Reading the interface of a minibinder for enoyl-CoA hydratase

The target is a bacterial enoyl-CoA hydratase: METIDYEVRGQIGYLTLRRPERLNAISHEMLRELRQFFDDRHRDYPTRVIIVTGAGRGFCAGLDLKAGPEQGNWQPNVGPIQNSYTFQEDIAELVIKMRRCPQPIIAAVNGPATGGGLSIAIASDMRIGTENARFACSFLNLGLSGCDVGSSYHLPKLIGASWSADMIYSGRIVDSAEAKEIGLLNRIVPQEDLIATCTKIAEGWIARSSPMGLRLSKEVLNETVTGVSMENALKLENRNQILAGATADSTESRSAWAEKRDPVWRDH

The starting binder has 75 residues: MKKTITSYADLLAAIDEADENAEDEDEADITSIAANLLINKFGQTGTAVIEEKEDGIHFTEEDLDNIIDDYFFGK

Modelled complex:
């Protein structure tokens, strides 16, 4: 891969956006690579948690919008409007792919996360940042709607409707201290501790959960949006608990507890 | 020489000049990212600062770093 790096260490996948000279802006190639990356996670059972970060001084400055789409620069066999619309669908679908990704995703926000980069950060399950983390919904400055790439879906769930409206309507930069205060960031840590902190959190999740139990937990959390009734969410939870309880890993968990040792997960 | 732009029309003209002056894909990429940040800075403050060079307006890696510092960090 040319615009992203991926490394697995133990049971943790480390995804790094690697266009540091371009503030990790999403090019056509990066979009293609990210879409494939998250699709490939669906049967990647050895990988339990994904950590996403940016190389260099930024997390992701959003979509790399070179001057106007050329005829055929994304979809060569359709007109300019159809090409632009298909590109819009494909970048928006990245947010869907991140939510469908079976592994929990921790965003290690090392610097600015704006536009589509904000969308990646808020589509993640958890966000840990540095003092250099910056967030902005900058779409209105382009004469477009301020709601794009899942921002109107995820942002209010994290910071409430009122702060979401402020961020979206103003396009202003939210610094790390404010981001922590309003609920965008779970923690702020020094730059040198960022990946180690995310790793420690991921290790804790891995140590205390069966692989299937963790995947099912993310799946249910995704289904409990406002469109799903409490009764239907509980029916799904009930079935998942019976399925998880029937695994060998569930038996191992109980044995390890009784023997005061760490469980050995086998995804069986 | 640094030039403070206080008109959106002048900002767009400067961006158009930089885009026309871009010699390859790397310069076009830099220009695209710089333009986005400059437009956002202008939307927030009503001004943008551009380095005008002897051969016209174009953006280097150093120019982009300076734009990042100004927009995101107030430097």
């Amino acid at each position: 891969m040319e615009t992203i790096d991926y490394e697995v260490r133990g049971q943790i996948g480390y995804l790094t956006l690697r266009r540091p000279e371009r503030l990790n802006a999403i090019s056509h190639e990066m979009l293609r690579e990210l879409r494939q990356f998250f699709d490939d996670r669906h049967r990647d059972y050895p990988t339990r948690v994904i950590i996403v970060t940016g190389a260099g001084r930024g997390f992701c400055a959003g979509l790399d919008l070179k001057a106007g789409p050329e005829q055929g620069n994304w979809q060569p066999n359709v007109g300019p409007i159809q090409n632009s619309y298909t590109f819009q669908e494909d970048i928006a679908e990245l947010v869907i792919k991140m939510r469908r990704c079976p592994q929990p995703i921790i965003a290690a926000v090392n610097g600015p996360a704006t536009g589509g980069g904000l969308s990646i950060a808020i589509a993640s399950d958890m966000r840990i940042g540095t003092e250099n983390a910056r967030f902005a919904c900058s779409f209105l400055n382009l004469g477009l709607s301020g709601c794009d790439v899942g921002s109107s879906y995820h942002l209010p769930k994290l910071i409430g409707a009122s702060w979401s409206a402020d961020m979206i309507y103003s396009g202003r930069i939210v610094d790390s201290a404010e981001a922590k205060e309003i609920g965008l960031l779970n923690r702020i840590v020094p730059q040198e501790d960022l990946i180690a902190t995310c790793t420690k959190i991921a290790e804790g999740w891995i140590a205390r959960s069966s692989p299937m139990g963790l995947r099912l937990s993310k799946e249910v959390l995704n289904e409990t949006v406002t469109g799903v009734s409490m009764e239907n969410a509980l029916k799904l939870e009930n079935r998942n608990q019976i399925l998880a309880g029937a695994t060998a890993d569930s038996t191992e968990s109980r044995s390890a507890w009784a023997e005061k040792r760490d469980p050995v997960w086998r995804d069986h | 020489m640094k030039k403070t732009i206080t008109s959106y029309a002048d900002l767009l003209a400067a961006i158009d000049e930089a885009d026309e002056n871009a010699e390859d894909e790397d310069e076009a990429d830099i220009t695209s990212i710089a333009a986005n940040l400059l437009i956002n800075k202008f939307g927030q403050t009503g001004t943008a600062v551009i380095e005008e060079k002897e051969d016209g307006i174009h953006f280097t890696e150093e120019d982009l770093d300076n734009i990042i510092d100004d927009y995101f960090f107030g430097k």

The site is made largely of target loops. The binder's second helix lies against target Arg22, Asp64 and Lys66 and reaches the backbone of Ser170 and Gly171. Its third helix meets target Leu23 and Arg57 and a patch around Pro112 and Arg134.

Every structure and every effect on binding here is computed, not measured. Each variant is made from the best design so far, called the reference, and compared with it. Replacements always name binder positions.

Should we expect D26E/I39K/D69L/F72Y to boost binding? Binder Asp26 and Asp69 form salt bridges with target Arg22 and Arg57, respectively. Binder Ile39 grazes target Asn141 and Leu142, while Phe72, in the third helix, rests on target Pro112, Thr114 and Arg134.

Result: No, expect a steep decline. The variant has no reliable placement on the target, so there are no new contacts to read, and none of the four replacements can be singled out.

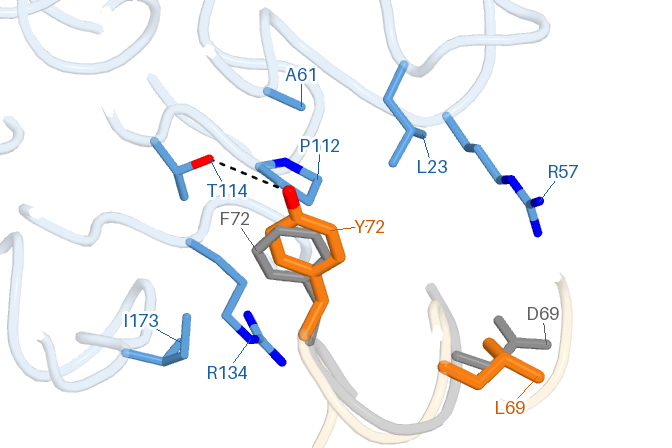
F72Y and D69L near target Arg57, Pro112 and Arg134, with old side chains in gray, new ones in orange and target residues in blue. In every panel, a dashed line is a polar contact in that particular model; some don't hold up in repeat predictions, and the text doesn't count them.

Does D26E/D69Y make the binder stick better? These replacements alter the same two aspartates, which pair with target Arg22 and Arg57.

Result: No, predicted binding is worse. Neither new residue keeps a steady contact. Glutamate preserves the charge at position 26, so aspartate's shorter reach may matter there, although losing the salt bridge at position 69 could also explain the decline.

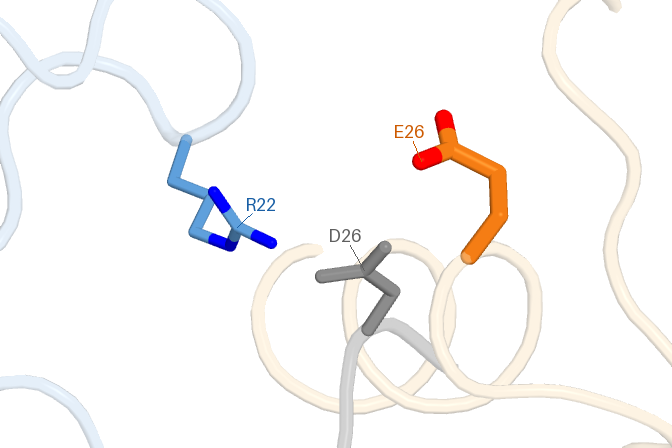
D26E beside target Arg22.

Is Y8T/I30Q/Y71H/F72I a gain, a loss or a wash? Binder Tyr8, in the first helix, has no lasting contact, and Ile30 only brushes target Arg22. Binder Tyr71 lies against target Ile173, and Phe72 covers the target's Pro112 patch.

Result: A predicted loss. The binder settles differently, with its Thr8 against target Leu23 and Arg57, its His71 against target Leu142, and its Ile72 just reaching that same leucine. Changing the two aromatic residues of the third helix may undermine the original placement.

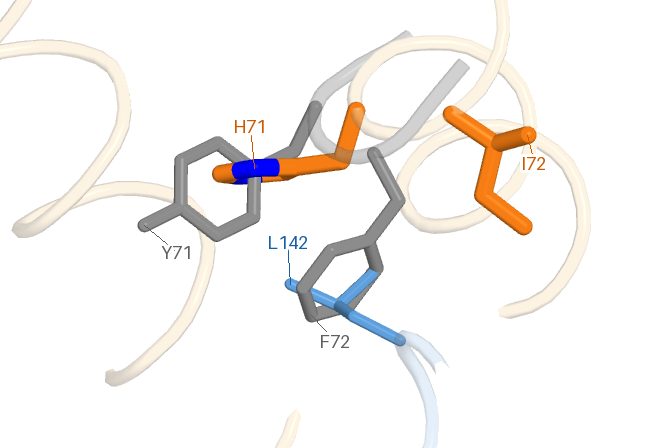
F72I and Y71H near target Leu142, with the old binder overlaid on the new pose.

Is F72D alone likely to strengthen binding? It puts a small acid in place of the ring that meets target Pro112, Thr114 and Arg134.

Result: No, a large drop is predicted, and no dependable pose emerges. Despite the nearby arginine, this spot probably needs a broad nonpolar surface. A carboxylate offers none and is costly to remove from water.

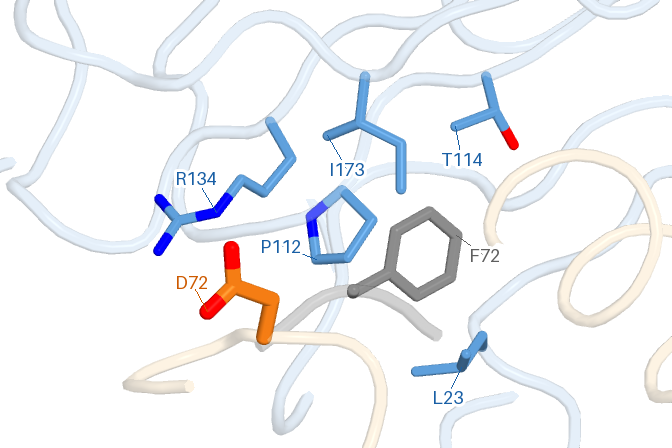
F72D among target Pro112, Thr114, Arg134 and Ile173.

Does I30E/I68Q give a better grip? Binder Ile30 skims target Arg22, while Ile68, in the third helix, sits against target Leu23 and Arg57.

Result: No, modelled binding is much worse. Without a trustworthy pose, contacts cannot say why. Both replacements make a hydrophobic position polar, which might disturb either the interface or the binder's own fold.

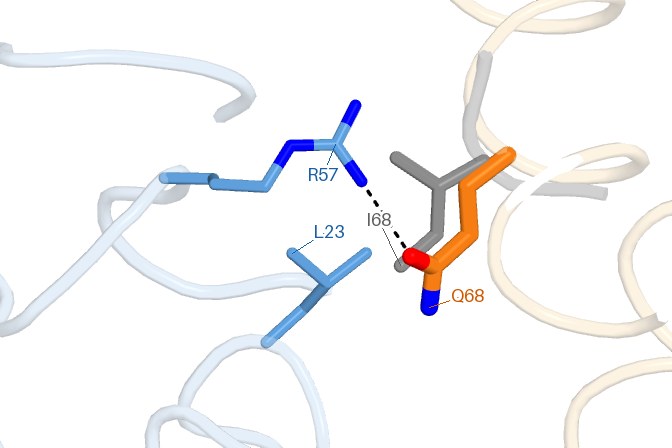
I68Q beside target Leu23 and Arg57.

A quick check on N36L: gain, loss or wash? Asn36, in the binder's second helix, makes only glancing contact with target Ala61, Leu63 and Leu142.

Result: A predicted gain, and this variant becomes the reference. Binder Leu36 nestles against target Leu65 and Leu142. Leucine is close to asparagine in size, and its hydrocarbon side chain probably suits these neighbors better than a polar amide does.

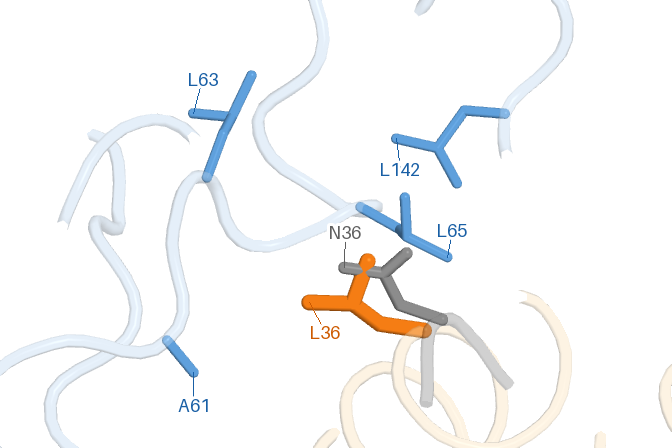
N36L among target Ala61, Leu63, Leu65 and Leu142.

Should we expect a boost from I30V/I68A? Both binder isoleucines shrink, one at the edge of target Arg22 and the other against target Leu23 and Arg57.

Result: Yes, a boost is predicted, and both replacements enter the reference. Binder Val30 still grazes target Arg22, and Ala68 only just reaches target Leu23. Elsewhere, binder Ser32 gains a hydrogen bond to the backbone of target Leu65 and Ile33 meets target Asp64, while Phe72 loses its packing against target Arg134. Smaller side chains may let the second helix settle closer. Evidently neither position requires isoleucine, which suggests that polarity was the trouble with I30E/I68Q.

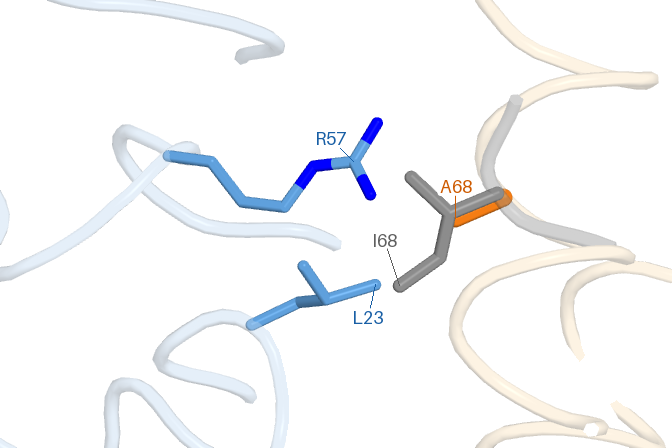
I68A beside target Leu23 and Arg57.

Does A28K/G43A/V49S/F73Y help the binder hold on? Binder Ala28 and Gly43 lightly touch target Lys66 and Asn141, respectively, and Val49, in a binder strand, has no steady contact. Binder Phe73 lies on target Pro112, Asn132 and Arg134.

Result: Yes, computed binding improves, and all four replacements are carried forward. Binder Tyr73 keeps the ring's contacts and adds a hydrogen bond to the backbone of target Asn132. Binder Ala43 now presses against target Asn141, to which binder Gln44 gains a hydrogen bond. The binder's Lys28 remains marginal and its Ser49 has no stable partner. Positions 43 and 73 are plausible contributors, but neither is tested alone.

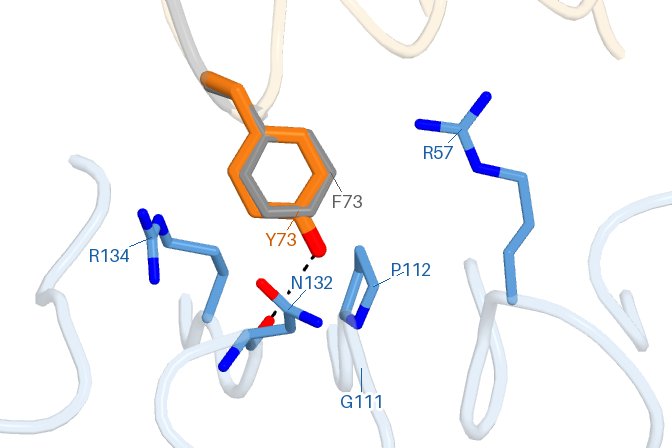
F73Y near target Pro112, Asn132 and Arg134.

Gain, loss or wash for Q44K? Binder Gln44 hydrogen-bonds to target Asn141 and to the backbone of target Ser170 and Gly171.

Result: A predicted loss. Binder Lys44 gives up these bonds and merely brushes target Ile173. New contacts elsewhere, including a salt bridge from binder Asp29 to target Arg19, do not compensate. The likely reason is that an amide both donates and accepts hydrogen bonds, whereas lysine's charged tip only donates.

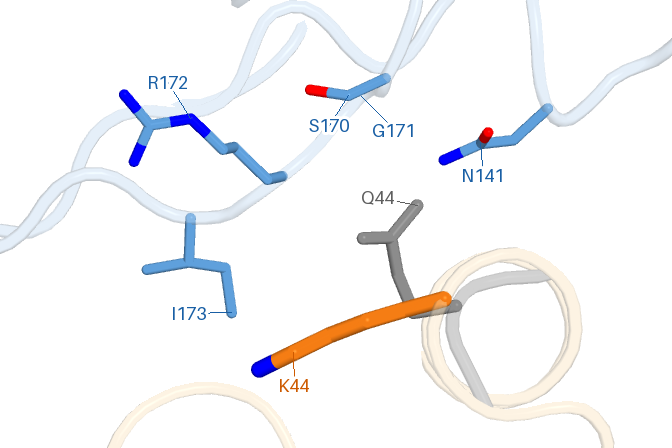
Q44K near target Asn141, Ser170, Gly171 and Ile173.

Should D29H improve binding? Binder Asp29 forms salt bridges with target Arg22 and Lys66, but also sits near the like charge of target Asp64.

Result: No, expect a decline. Binder His29 touches and hydrogen-bonds to target Asp64, but both salt bridges at this position vanish. They seem to be worth more than relief from the repulsion, even though binder Asp19 now pairs with target Lys66.

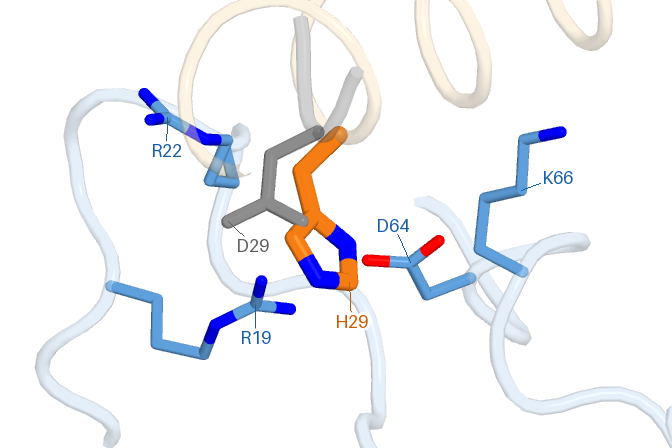
D29H among target Arg19, Arg22, Asp64 and Lys66.

Does D29E/S32L/E51Y/I57V make the binder stick better? Binder Asp29 bridges target Arg22 and Lys66, and Ser32 hydrogen-bonds to target Asp64 and the backbone of Leu65 and Lys66. Binder Glu51 and Ile57 have no regular contact with the target.

Result: No, predicted binding is far worse. Binder Glu29 pairs with target Arg19 and Arg22, and Leu32 lies against target Leu65 and Lys66 without any of serine's hydrogen bonds. Binder Asp26 also loses its backbone bond to target Arg22. Forcing bulk into serine's polar niche is a likely cause, though the other replacements may contribute.

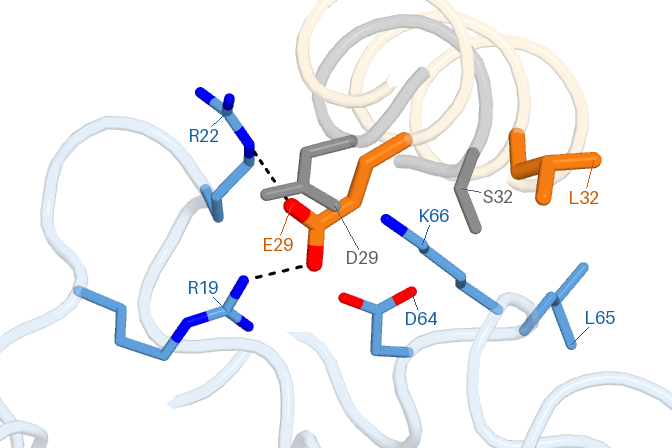
D29E and S32L near target Arg19, Arg22, Asp64, Leu65 and Lys66.

What about K28E/I33V/A35G/Y73E: gain, loss or wash? Binder Lys28 and Ala35 skim target Lys66 and Leu65, respectively, and Ile33 meets target Arg22 and Asp64. Binder Tyr73 covers target Pro112, Asn132 and Arg134.

Result: A large predicted loss. Binder Glu73 trades the tyrosine's packing and hydrogen bond for a salt bridge with target Arg134. Binder Val33 keeps only target Arg22, and positions 28 and 35 remain marginal. The missing ring may be costly, and glycine may loosen the helix, but these effects cannot be separated.

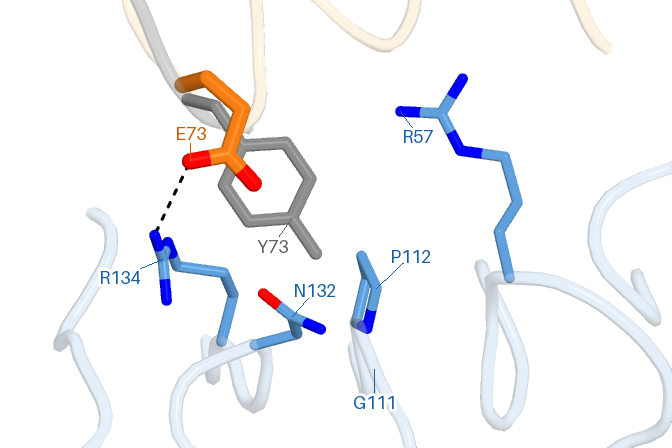
Y73E near target Pro112, Asn132 and Arg134.

Can we expect a boost from I39S/L64G? In the reference, binder Ile39 rests on target Leu142, while Leu64, in the third helix, grazes target Glu21, Arg22 and Leu23.

Result: No, expect a sharp decline. Neither new residue holds a contact, and binder Asn40 loses its hydrogen bond to target Asn141. Removing two large hydrophobic side chains probably costs packing and may also destabilize the binder's helices.

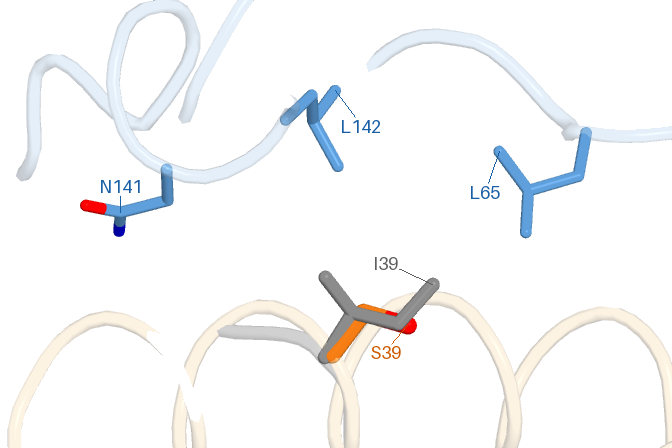
I39S near target Leu65, Asn141 and Leu142.

Does L64Y tighten the grip? It places a larger ring where leucine just reaches the target loop from Glu21 to Leu23.

Result: No, modelled binding weakens. Binder Tyr64 lies along that loop and hydrogen-bonds to the backbone of target Glu21 and Leu23. However, binder Asp26 and Asp65 lose their salt bridges to target Arg22 and Arg57. The ring may win its contacts by displacing more useful ones.

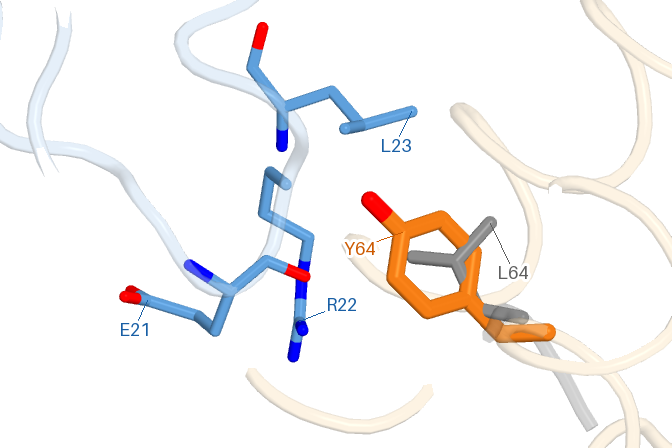
L64Y beside target Glu21, Arg22 and Leu23.

The best design overall carries A28K/I30V/N36L/G43A/V49S/I68A/F73Y and is predicted to bind far better than the start: MKKTITSYADLLAAIDEADENAEDEDEKDVTSIAALLLINKFAQTGTASIEEKEDGIHFTEEDLDNIADDYFYGK

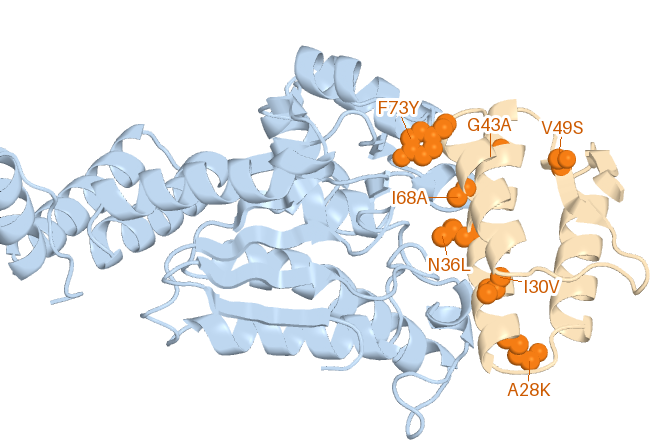
The final complex, with the target in pale blue, the binder in pale orange and side chains that differ from the start as orange spheres.

What does this target want? Along the binder's second helix, the predictions favor aspartates at 26 and 29 facing target Arg22, and a small hydrogen-bonding serine at 32 beside target Asp64. They favor hydrophobic side chains at 36 and 39 against target Leu142, with Leu36 the one improvement shown in isolation, and glutamine at 44 for target Asn141 and the nearby backbone.

Along the third helix, they favor aromatic rings at 72 and 73 over target Pro112, and the best design keeps acids at 61, 65 and 69 facing target Arg22 and Arg57. Small nonpolar residues at 30 and 68 do well as a pair. The predictions argue against replacing the rings with acids, giving up the hydrogen bonds at 32 or 44, stripping hydrophobic side chains from 39 and 64 together, or adding bulk at 64 at the expense of existing salt bridges.